# Antibody variants against ribosomal protein bS20

The target is small ribosomal subunit protein bS20 from Alphaproteobacteria.

Target sequence: MANHKSAKKSIRQIQKRADVNKARKSRVKTYIKKVLEAIASGKNDDARKVLSEVQSEIDRGVTKGIFKKNTASRRISRLAARVKAMAA

Starting Fv, with heavy (HC) and light (LC) chains each numbered sequentially: VH: QVQLQQSGPRLVRPSQTLSLTCAISGDSISSSSSQWSWIRQSPSRGLEWLGRTYYKSRWYNDYAVSVKSRITVNPDTSRNQFTLQLNSVTPEDTALYYCARNNFSESSGLRKAFDYWGQGTLVTVSS VL: QSALTQPASVSGSPGQSITISCTGTSSDVDNLNYVNWYQQHPDKAPKVLLYEVSKRPSGVSSRFSGSKSGNTASLTISGLQAEDQADYHCSSLGIEPPAVFGGGTKLTVL

Predicted starting complex, target first:
Amino acid sequence: MANHKSAKKSIRQIQKRADVNKARKSRVKTYIKKVLEAIASGKNDDARKVLSEVQSEIDRGVTKGIFKKNTASRRISRLAARVKAMAA
Amino acid sequence: QVQLQQSGPRLVRPSQTLSLTCAISGDSISSSSSQWSWIRQSPSRGLEWLGRTYYKSRWYNDYAVSVKSRITVNPDTSRNQFTLQLNSVTPEDTALYYCARNNFSESSGLRKAFDYWGQGTLVTVSS
Amino acid sequence: QSALTQPASVSGSPGQSITISCTGTSSDVDNLNYVNWYQQHPDKAPKVLLYEVSKRPSGVSSRFSGSKSGNTASLTISGLQAEDQADYHCSSLGIEPPAVFGGGTKLTVL
């Protein structure tokens, strides 16, 4: 049993970061759900608005290292292309 | 009750245009909460969504990428029906074709599936 | 790559319970939040069996239930009956196309 106080502090920091990252991932899932709903229902204005929010949340997640840049960019591009097709 | 009645030829030659009609009763084709789709079914691909038409202040069309260059779905408000045109068909387009409704009414909550289907039309593309 | 994977076939005896899986294999079908199930008897159009993972339309027996865990949705049929012999399709919302179907599962009642 080396350092009980140092080990306790490290465990608390790891849990705090995990909770924050879980919350970020959950928000992105909620936004993607809303974009998919808007695409399905044909609500073009709602889809564009929610896509802007999804873009912002994904960009923050990439900056924080929660999402990989190439995967996030491909997902955003596919969503954007679909929403643009609805406008036509 | 909503009913979808399909009509159209069952045999189409390669390179020709496949045309089908779906007549709607019990709902309006211009209902802002309804979308009108064509879906096909084949042993190799299963169920495959092709495209839709719907009215939301104006008419919209939305097509699957796989057929986007060859498909047209047209509403006919005077007859309360919609059509499928699929140009330049090949034997790969042989399938059982369905029309279907998807209802997206806010009051019915999040989205019934394709809740009403036509009876199906088996279209064979062969010389 | 958006796809929904179902087993090609399942079988069971009358009175048994069976489960049909539907697994999303791509980020295009995010977490199967809007899975629908369709029952299709031979020579008939598909009929909505379940919607939004587990909700039953009026007139659908409570023997049919649905659930989801991660990227897999499940249809469970309890008290299997001869008339349950049919094809079963799952679907979900997707990016392209906006409606994605599984390959279908043929249920045989032994």

Nothing here is measured in a lab: every structure and outcome is a computed prediction.

## The antibody's binding loops

Q: The starting design, our first parent sequence, has no reliable placement on the target. If it acquires HC R58W + HC Y60F + LC L93I, which way does binding move?

A: Downward, the prediction says. The variant cannot be placed either, so no contacts explain the drop.

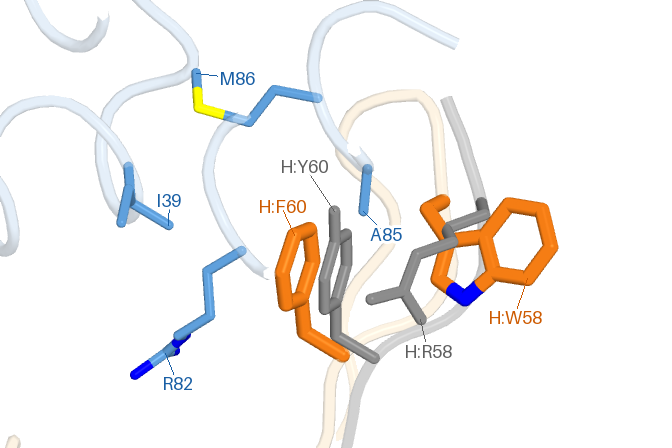
HC R58W + HC Y60F overlaid near target I39, R82, A85 and M86, with old side chains gray, new ones orange and the target blue. In every panel, a dashed line is a polar contact in that particular model; a bond that most other predictions lack is treated as absent in the text.

Q: I need a binder at least as good as the parent sequence. Does HC Y60S + HC L110R + LC D30I clear that bar?

A: No, it is predicted to fall short. Its position remains uncertain, and so does the cause.

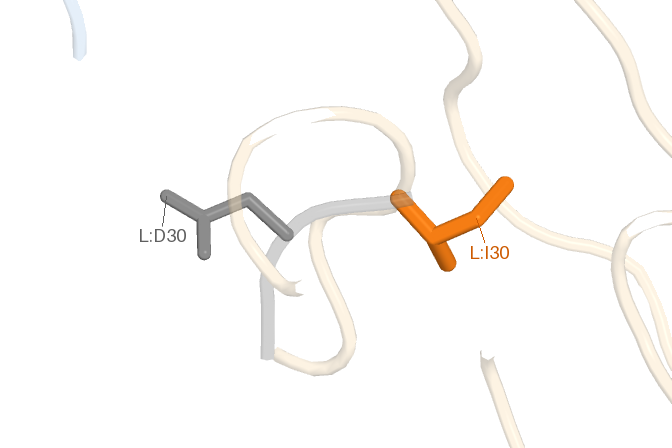
LC D30I in overlay, with no target residue near enough to draw.

Q: Does HC F104T + LC D28H + LC L93M push affinity up or down?

A: Down, as computed, again with no dependable interface to interpret.

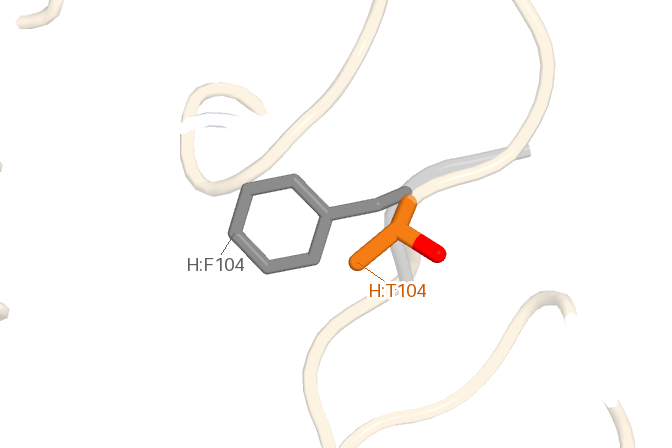
HC F104T in overlay, with no target residue in drawing range.

## Around target A40, S41 and the arginine-rich helix

Q: Is binding preserved, improved or reduced after HC Q35I + LC S27R + LC D30E?

A: Greatly improved in the prediction, and this becomes the parent sequence. The antibody now takes a definite position, with HC I35 against target S41 and LC E30 grazing target R75. LC R27 also lies near R75, a pairing of like charges that is usually unfavorable. No single mutation can be credited.

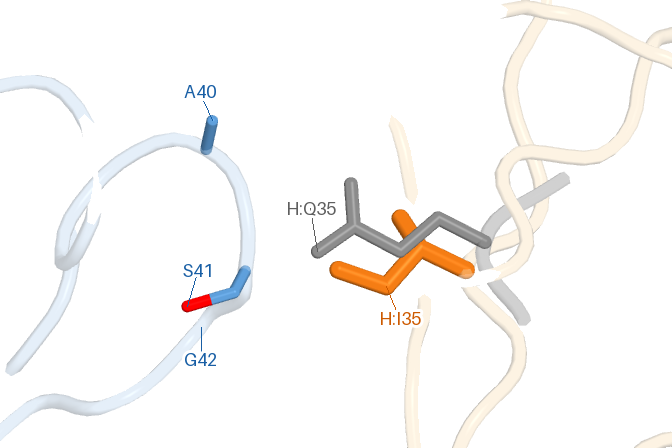
HC Q35I beside target A40, S41 and G42.

Q: HC I35 touches target S41, HC K112 rests on target E37, and LC R27 neighbors target R75. Where would HC I35Q + HC K112F + LC R27S take binding?

A: Upward, by prediction, and the variant becomes the parent sequence. HC Q35 hydrogen-bonds to the backbone of target A40 and S41, HC F112 covers target E37 and A40, and LC S27 hydrogen-bonds to target R78. Relieved repulsion, new bonds and broader packing may all help. Two mutations are reversions, leaving only LC D30E and HC K112F as changes from the start.

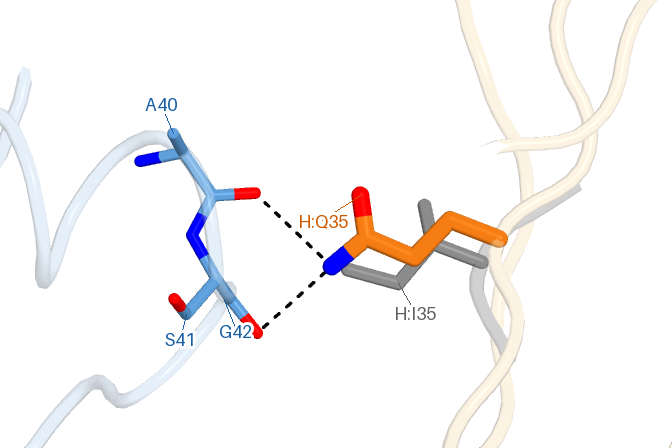
HC I35Q beside target A40, S41 and G42.

Q: LC S27 bonds to target R78, LC L93 lies against target L36, E37 and A40, and LC P98 brushes target I39 and R82. Does LC S27E + LC L93W + LC P98Y at least match the parent sequence?

A: No, predicted binding is weaker. LC E27 forms salt bridges with target R74 and R78, and LC Y98 spreads over target I39, A40 and R82, but LC W93 reaches only A40. Losing the leucine's fit may outweigh the added contacts.

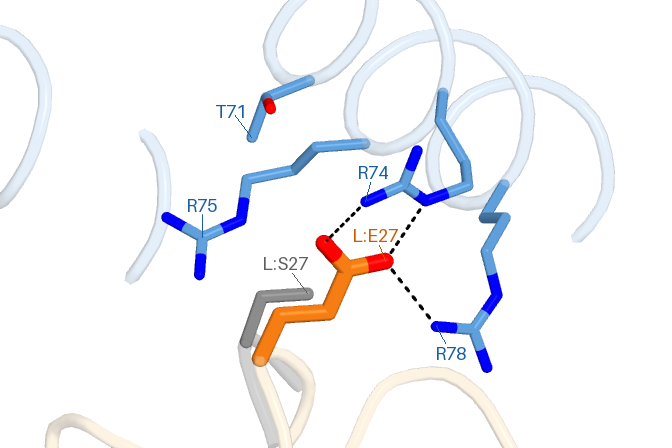
LC S27E with target T71, R74, R75 and R78.

Q: LC A99 makes no lasting contact with the target. Would you expect LC A99F to raise or lower affinity?

A: It raises predicted affinity, and joins the parent sequence. The phenylalanine ring reaches target A40, probably burying nonpolar surface that the shorter alanine leaves uncovered. As the only mutation here, it earns the credit.

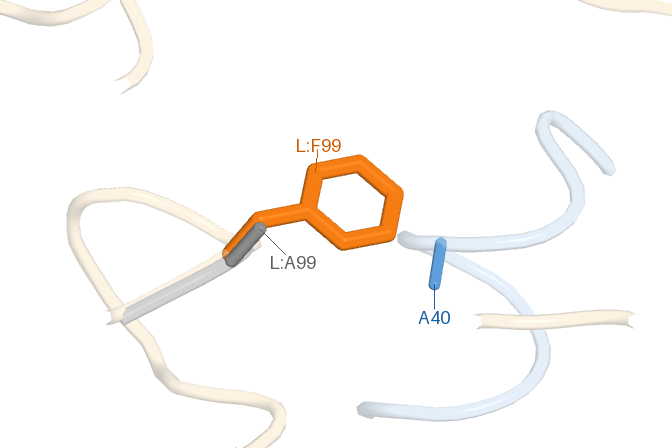
LC A99F next to target A40.

Q: HC F104 sits on target S41, LC G94 skims target L36, and LC I95 leans on target R78 and L79. How does binding fare after HC F104W + LC G94V + LC I95W?

A: It is sharply reduced in the prediction, and the complex loses its defined arrangement. All three residues grow, so crowding is plausible, as is a loss of the backbone freedom that glycine gives.

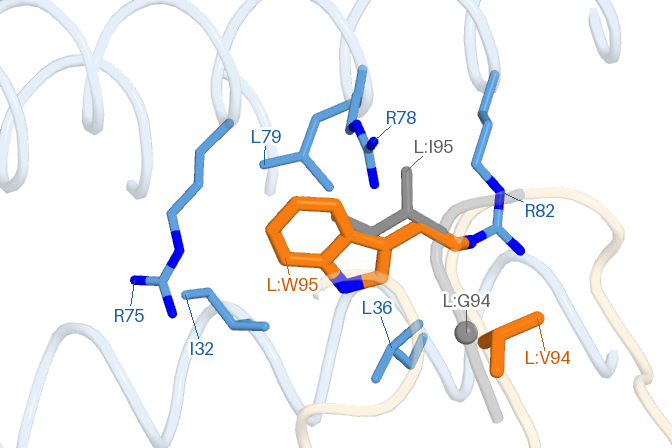
LC G94V + LC I95W among target I32, L36, R75, R78, L79 and R82.

## The helix end at target G42

Q: HC K56 lies against target G42. If the parent sequence gains HC K56Q, which direction does binding go?

A: Probably nowhere; the prediction stays about flat, and the lysine is kept. HC Q56 hydrogen-bonds to the backbone of target S41, apparently trading one modest contact for another.

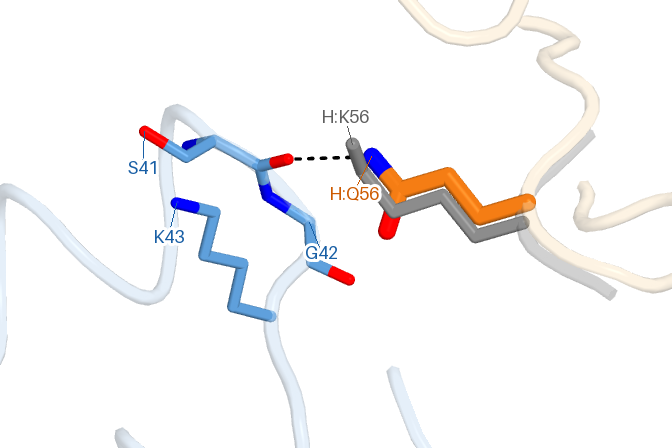
HC K56Q near target S41, G42 and K43.

Q: HC R52 hydrogen-bonds to the backbone of target I39 and A40, LC N33 touches target K33, and LC F99 covers target A40. Is HC R52S + LC N33D + LC F99P as good as the parent sequence?

A: No, it is predicted to fall far short, with no trustworthy placement. Serine probably cannot reach the backbone that arginine holds, and proline lacks phenylalanine's broad face, though these effects cannot be separated.

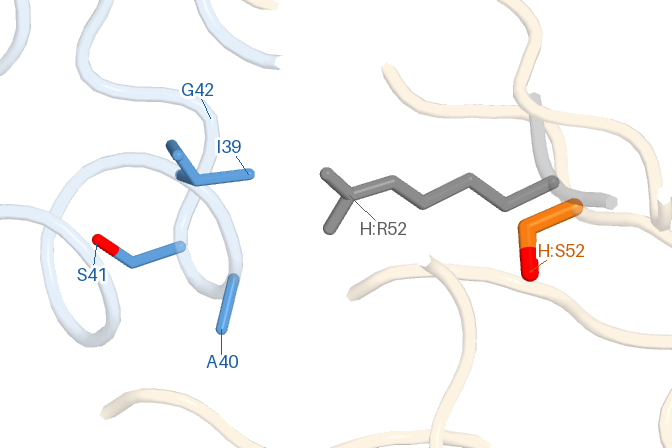
HC R52S with target I39, A40, S41 and G42.

Q: HC R52 holds that same backbone, LC Y34 contacts target K33 and hydrogen-bonds to target E37, and LC I95 meets target R78 and L79. Does HC R52H + LC Y34W + LC I95A send affinity up or down?

A: Down, as modelled. LC W34 keeps the tyrosine's contacts, but HC H52 only grazes target A40, and LC A95 exchanges side-chain packing for a backbone hydrogen bond to target R82. The salt bridge from LC D28 to target R78 also disappears. The two shortened side chains seem the likelier causes.

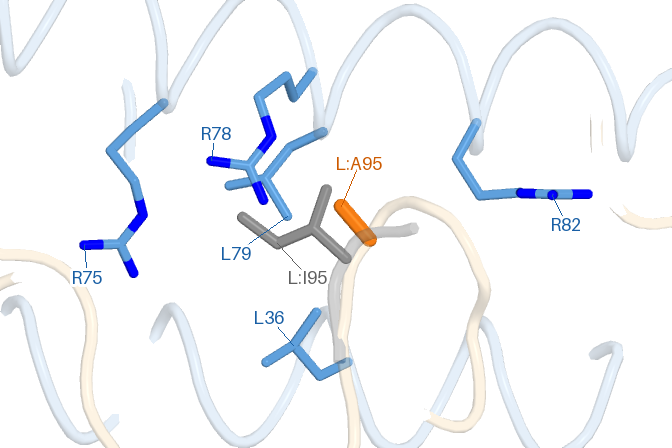
LC I95A among target L36, R75, R78, L79 and R82.

## The first LC loop, facing target K33 and R78

Q: LC D28 forms a salt bridge with target R78. Does LC D28E preserve, improve or reduce binding?

A: It reduces predicted binding. The bridge survives, yet LC N31 and LC N33 lose touch with target K29 and K33, respectively. The extra methylene may displace the loop, so length seems to matter even when charge is unchanged.

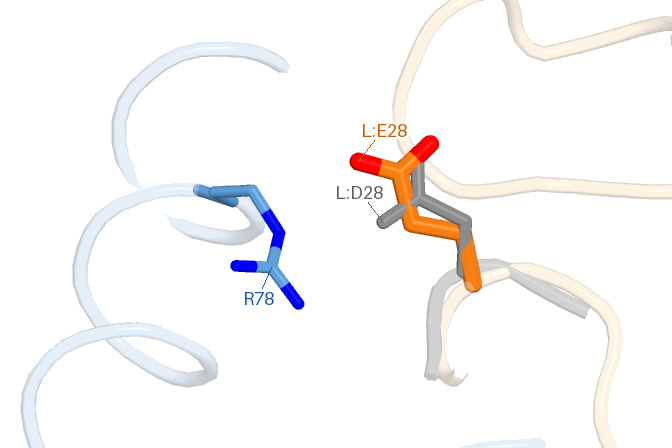
LC D28E beside target R78.

Q: LC N33 touches target K33, LC Y34 meets target K33 and E37, and LC F99 rests on target A40. Which way would LC N33D + LC Y34S + LC F99S move binding?

A: Downward, by computation. Salt bridges appear from LC D33 to target K33 and from HC R111 to target E37, but neither serine holds a contact, and HC R52 approaches the like-charged target R82. The new charge pairs apparently cannot replace the aromatic packing.

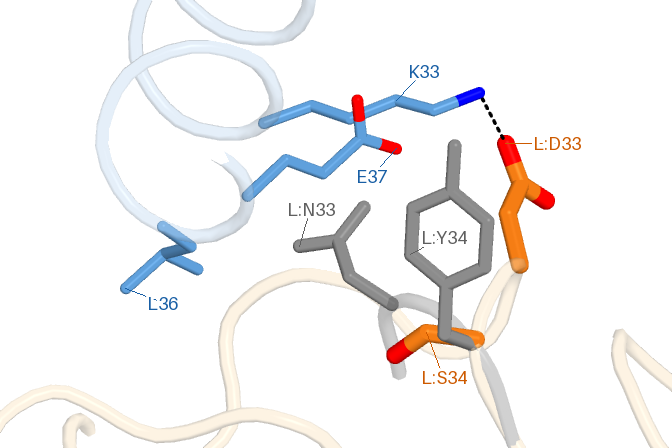
LC N33D + LC Y34S facing target K33, L36 and E37.

## The third loops, against the target helices

Q: HC F104 rests on target S41. Does HC F104S meet the standard of the parent sequence?

A: Yes, it roughly matches it in the prediction, though it is not carried forward. HC S104 still touches target S41, which HC R111 and HC F112 now also contact, while HC R111 nears the positive target K43. The ring appears dispensable here.

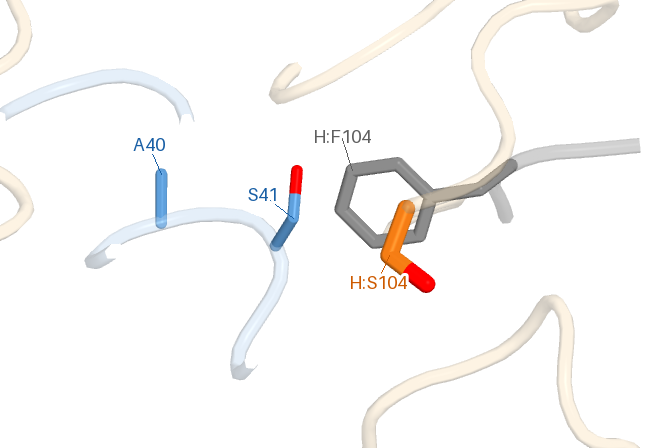
HC F104S beside target A40 and S41.

Q: HC R52 bonds to the target backbone, HC F112 covers target E37 and A40, and LC I95 meets target R78 and L79. What is your view of HC R52E + HC F112T + LC I95Y: affinity up or down?

A: Far down in the prediction, with no settled complex. Glutamate cannot donate arginine's hydrogen bonds, threonine offers less surface than phenylalanine, and tyrosine may be too bulky. Any of these could contribute.

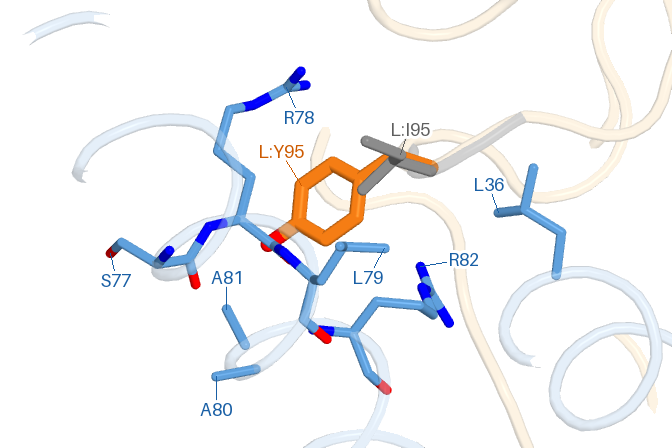
LC I95Y overlaid near target L36, R78, L79 and R82.

Q: LC D28 pairs with target R78, LC N33 touches target K33, and LC F99 covers target A40. Is binding kept, strengthened or weakened by LC D28T + LC N33S + LC F99A?

A: Greatly weakened, as computed, and the antibody's position becomes uncertain. Reverting LC F99 undoes an earlier gain, and removing the charge at LC D28 probably compounds the loss.

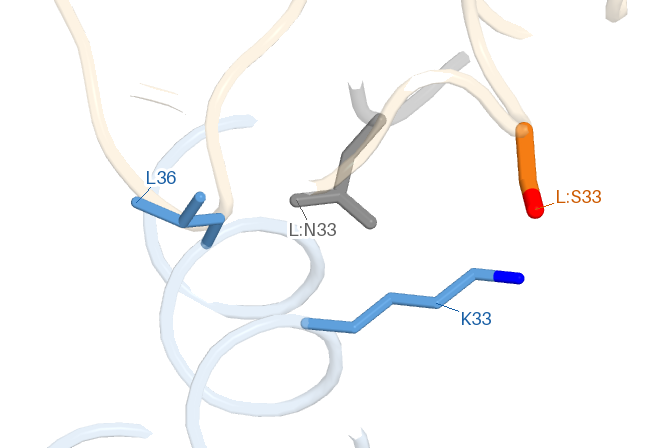
LC N33S overlaid near target K33 and L36.

Q: LC L93 nestles against target L36 and A40. Suppose the parent sequence takes on LC L93R: where does binding head?

A: Steeply downward in the prediction, with no credible placement left. The likely reason is that a long, charged side chain is costly to bury against this nonpolar patch.

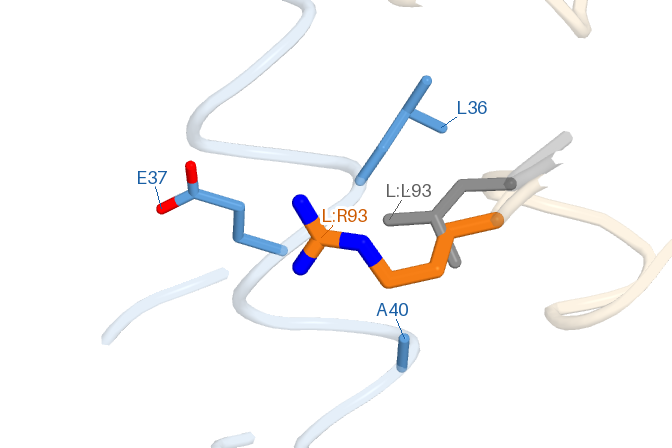
LC L93R overlaid near target L36, E37 and A40.

## The whole interface

The best design carries HC K112F + LC D30E + LC A99F. It is predicted to bind far better than the start, with moderate confidence in the modelled interface.

Its sequence: VH: QVQLQQSGPRLVRPSQTLSLTCAISGDSISSSSSQWSWIRQSPSRGLEWLGRTYYKSRWYNDYAVSVKSRITVNPDTSRNQFTLQLNSVTPEDTALYYCARNNFSESSGLRFAFDYWGQGTLVTVSS VL: QSALTQPASVSGSPGQSITISCTGTSSDVENLNYVNWYQQHPDKAPKVLLYEVSKRPSGVSSRFSGSKSGNTASLTISGLQAEDQADYHCSSLGIEPPFVFGGGTKLTVL

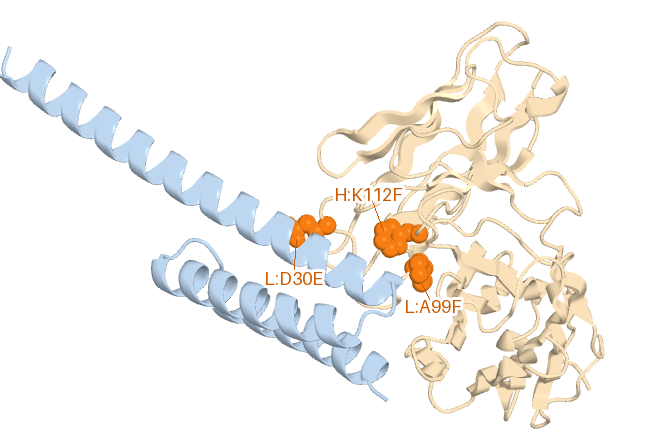
The whole complex, with the target pale blue, the binder pale orange and side chains that differ from the start as orange spheres.

The predictions favor nonpolar cover over target L36 and A40, supplied by leucine at LC 93 and phenylalanines at LC 99 and HC 112. Single mutations support the two LC positions, while HC F112 is tested only in combination. Combined variants also suggest keeping an aromatic ring at LC 34 against target K33 and E37, and a medium-sized hydrophobic residue at LC 95 against target R78 and L79.

Around this core, the favored design holds the target backbone from I39 to S41 with hydrogen bonds from HC R52 and HC Q35. Acids meet the target's arginines: LC E30 pairs with R75, LC D28 with R78, and LC E96 and HC D62 with R82. At LC 28, aspartate is preferred to glutamate. There is more latitude at HC 56 and HC 104, which accept glutamine and serine, respectively.

The predictions argue against arginine at LC 93, enlarging several interface residues at once, replacing HC R52, and giving up core packing in exchange for extra salt bridges.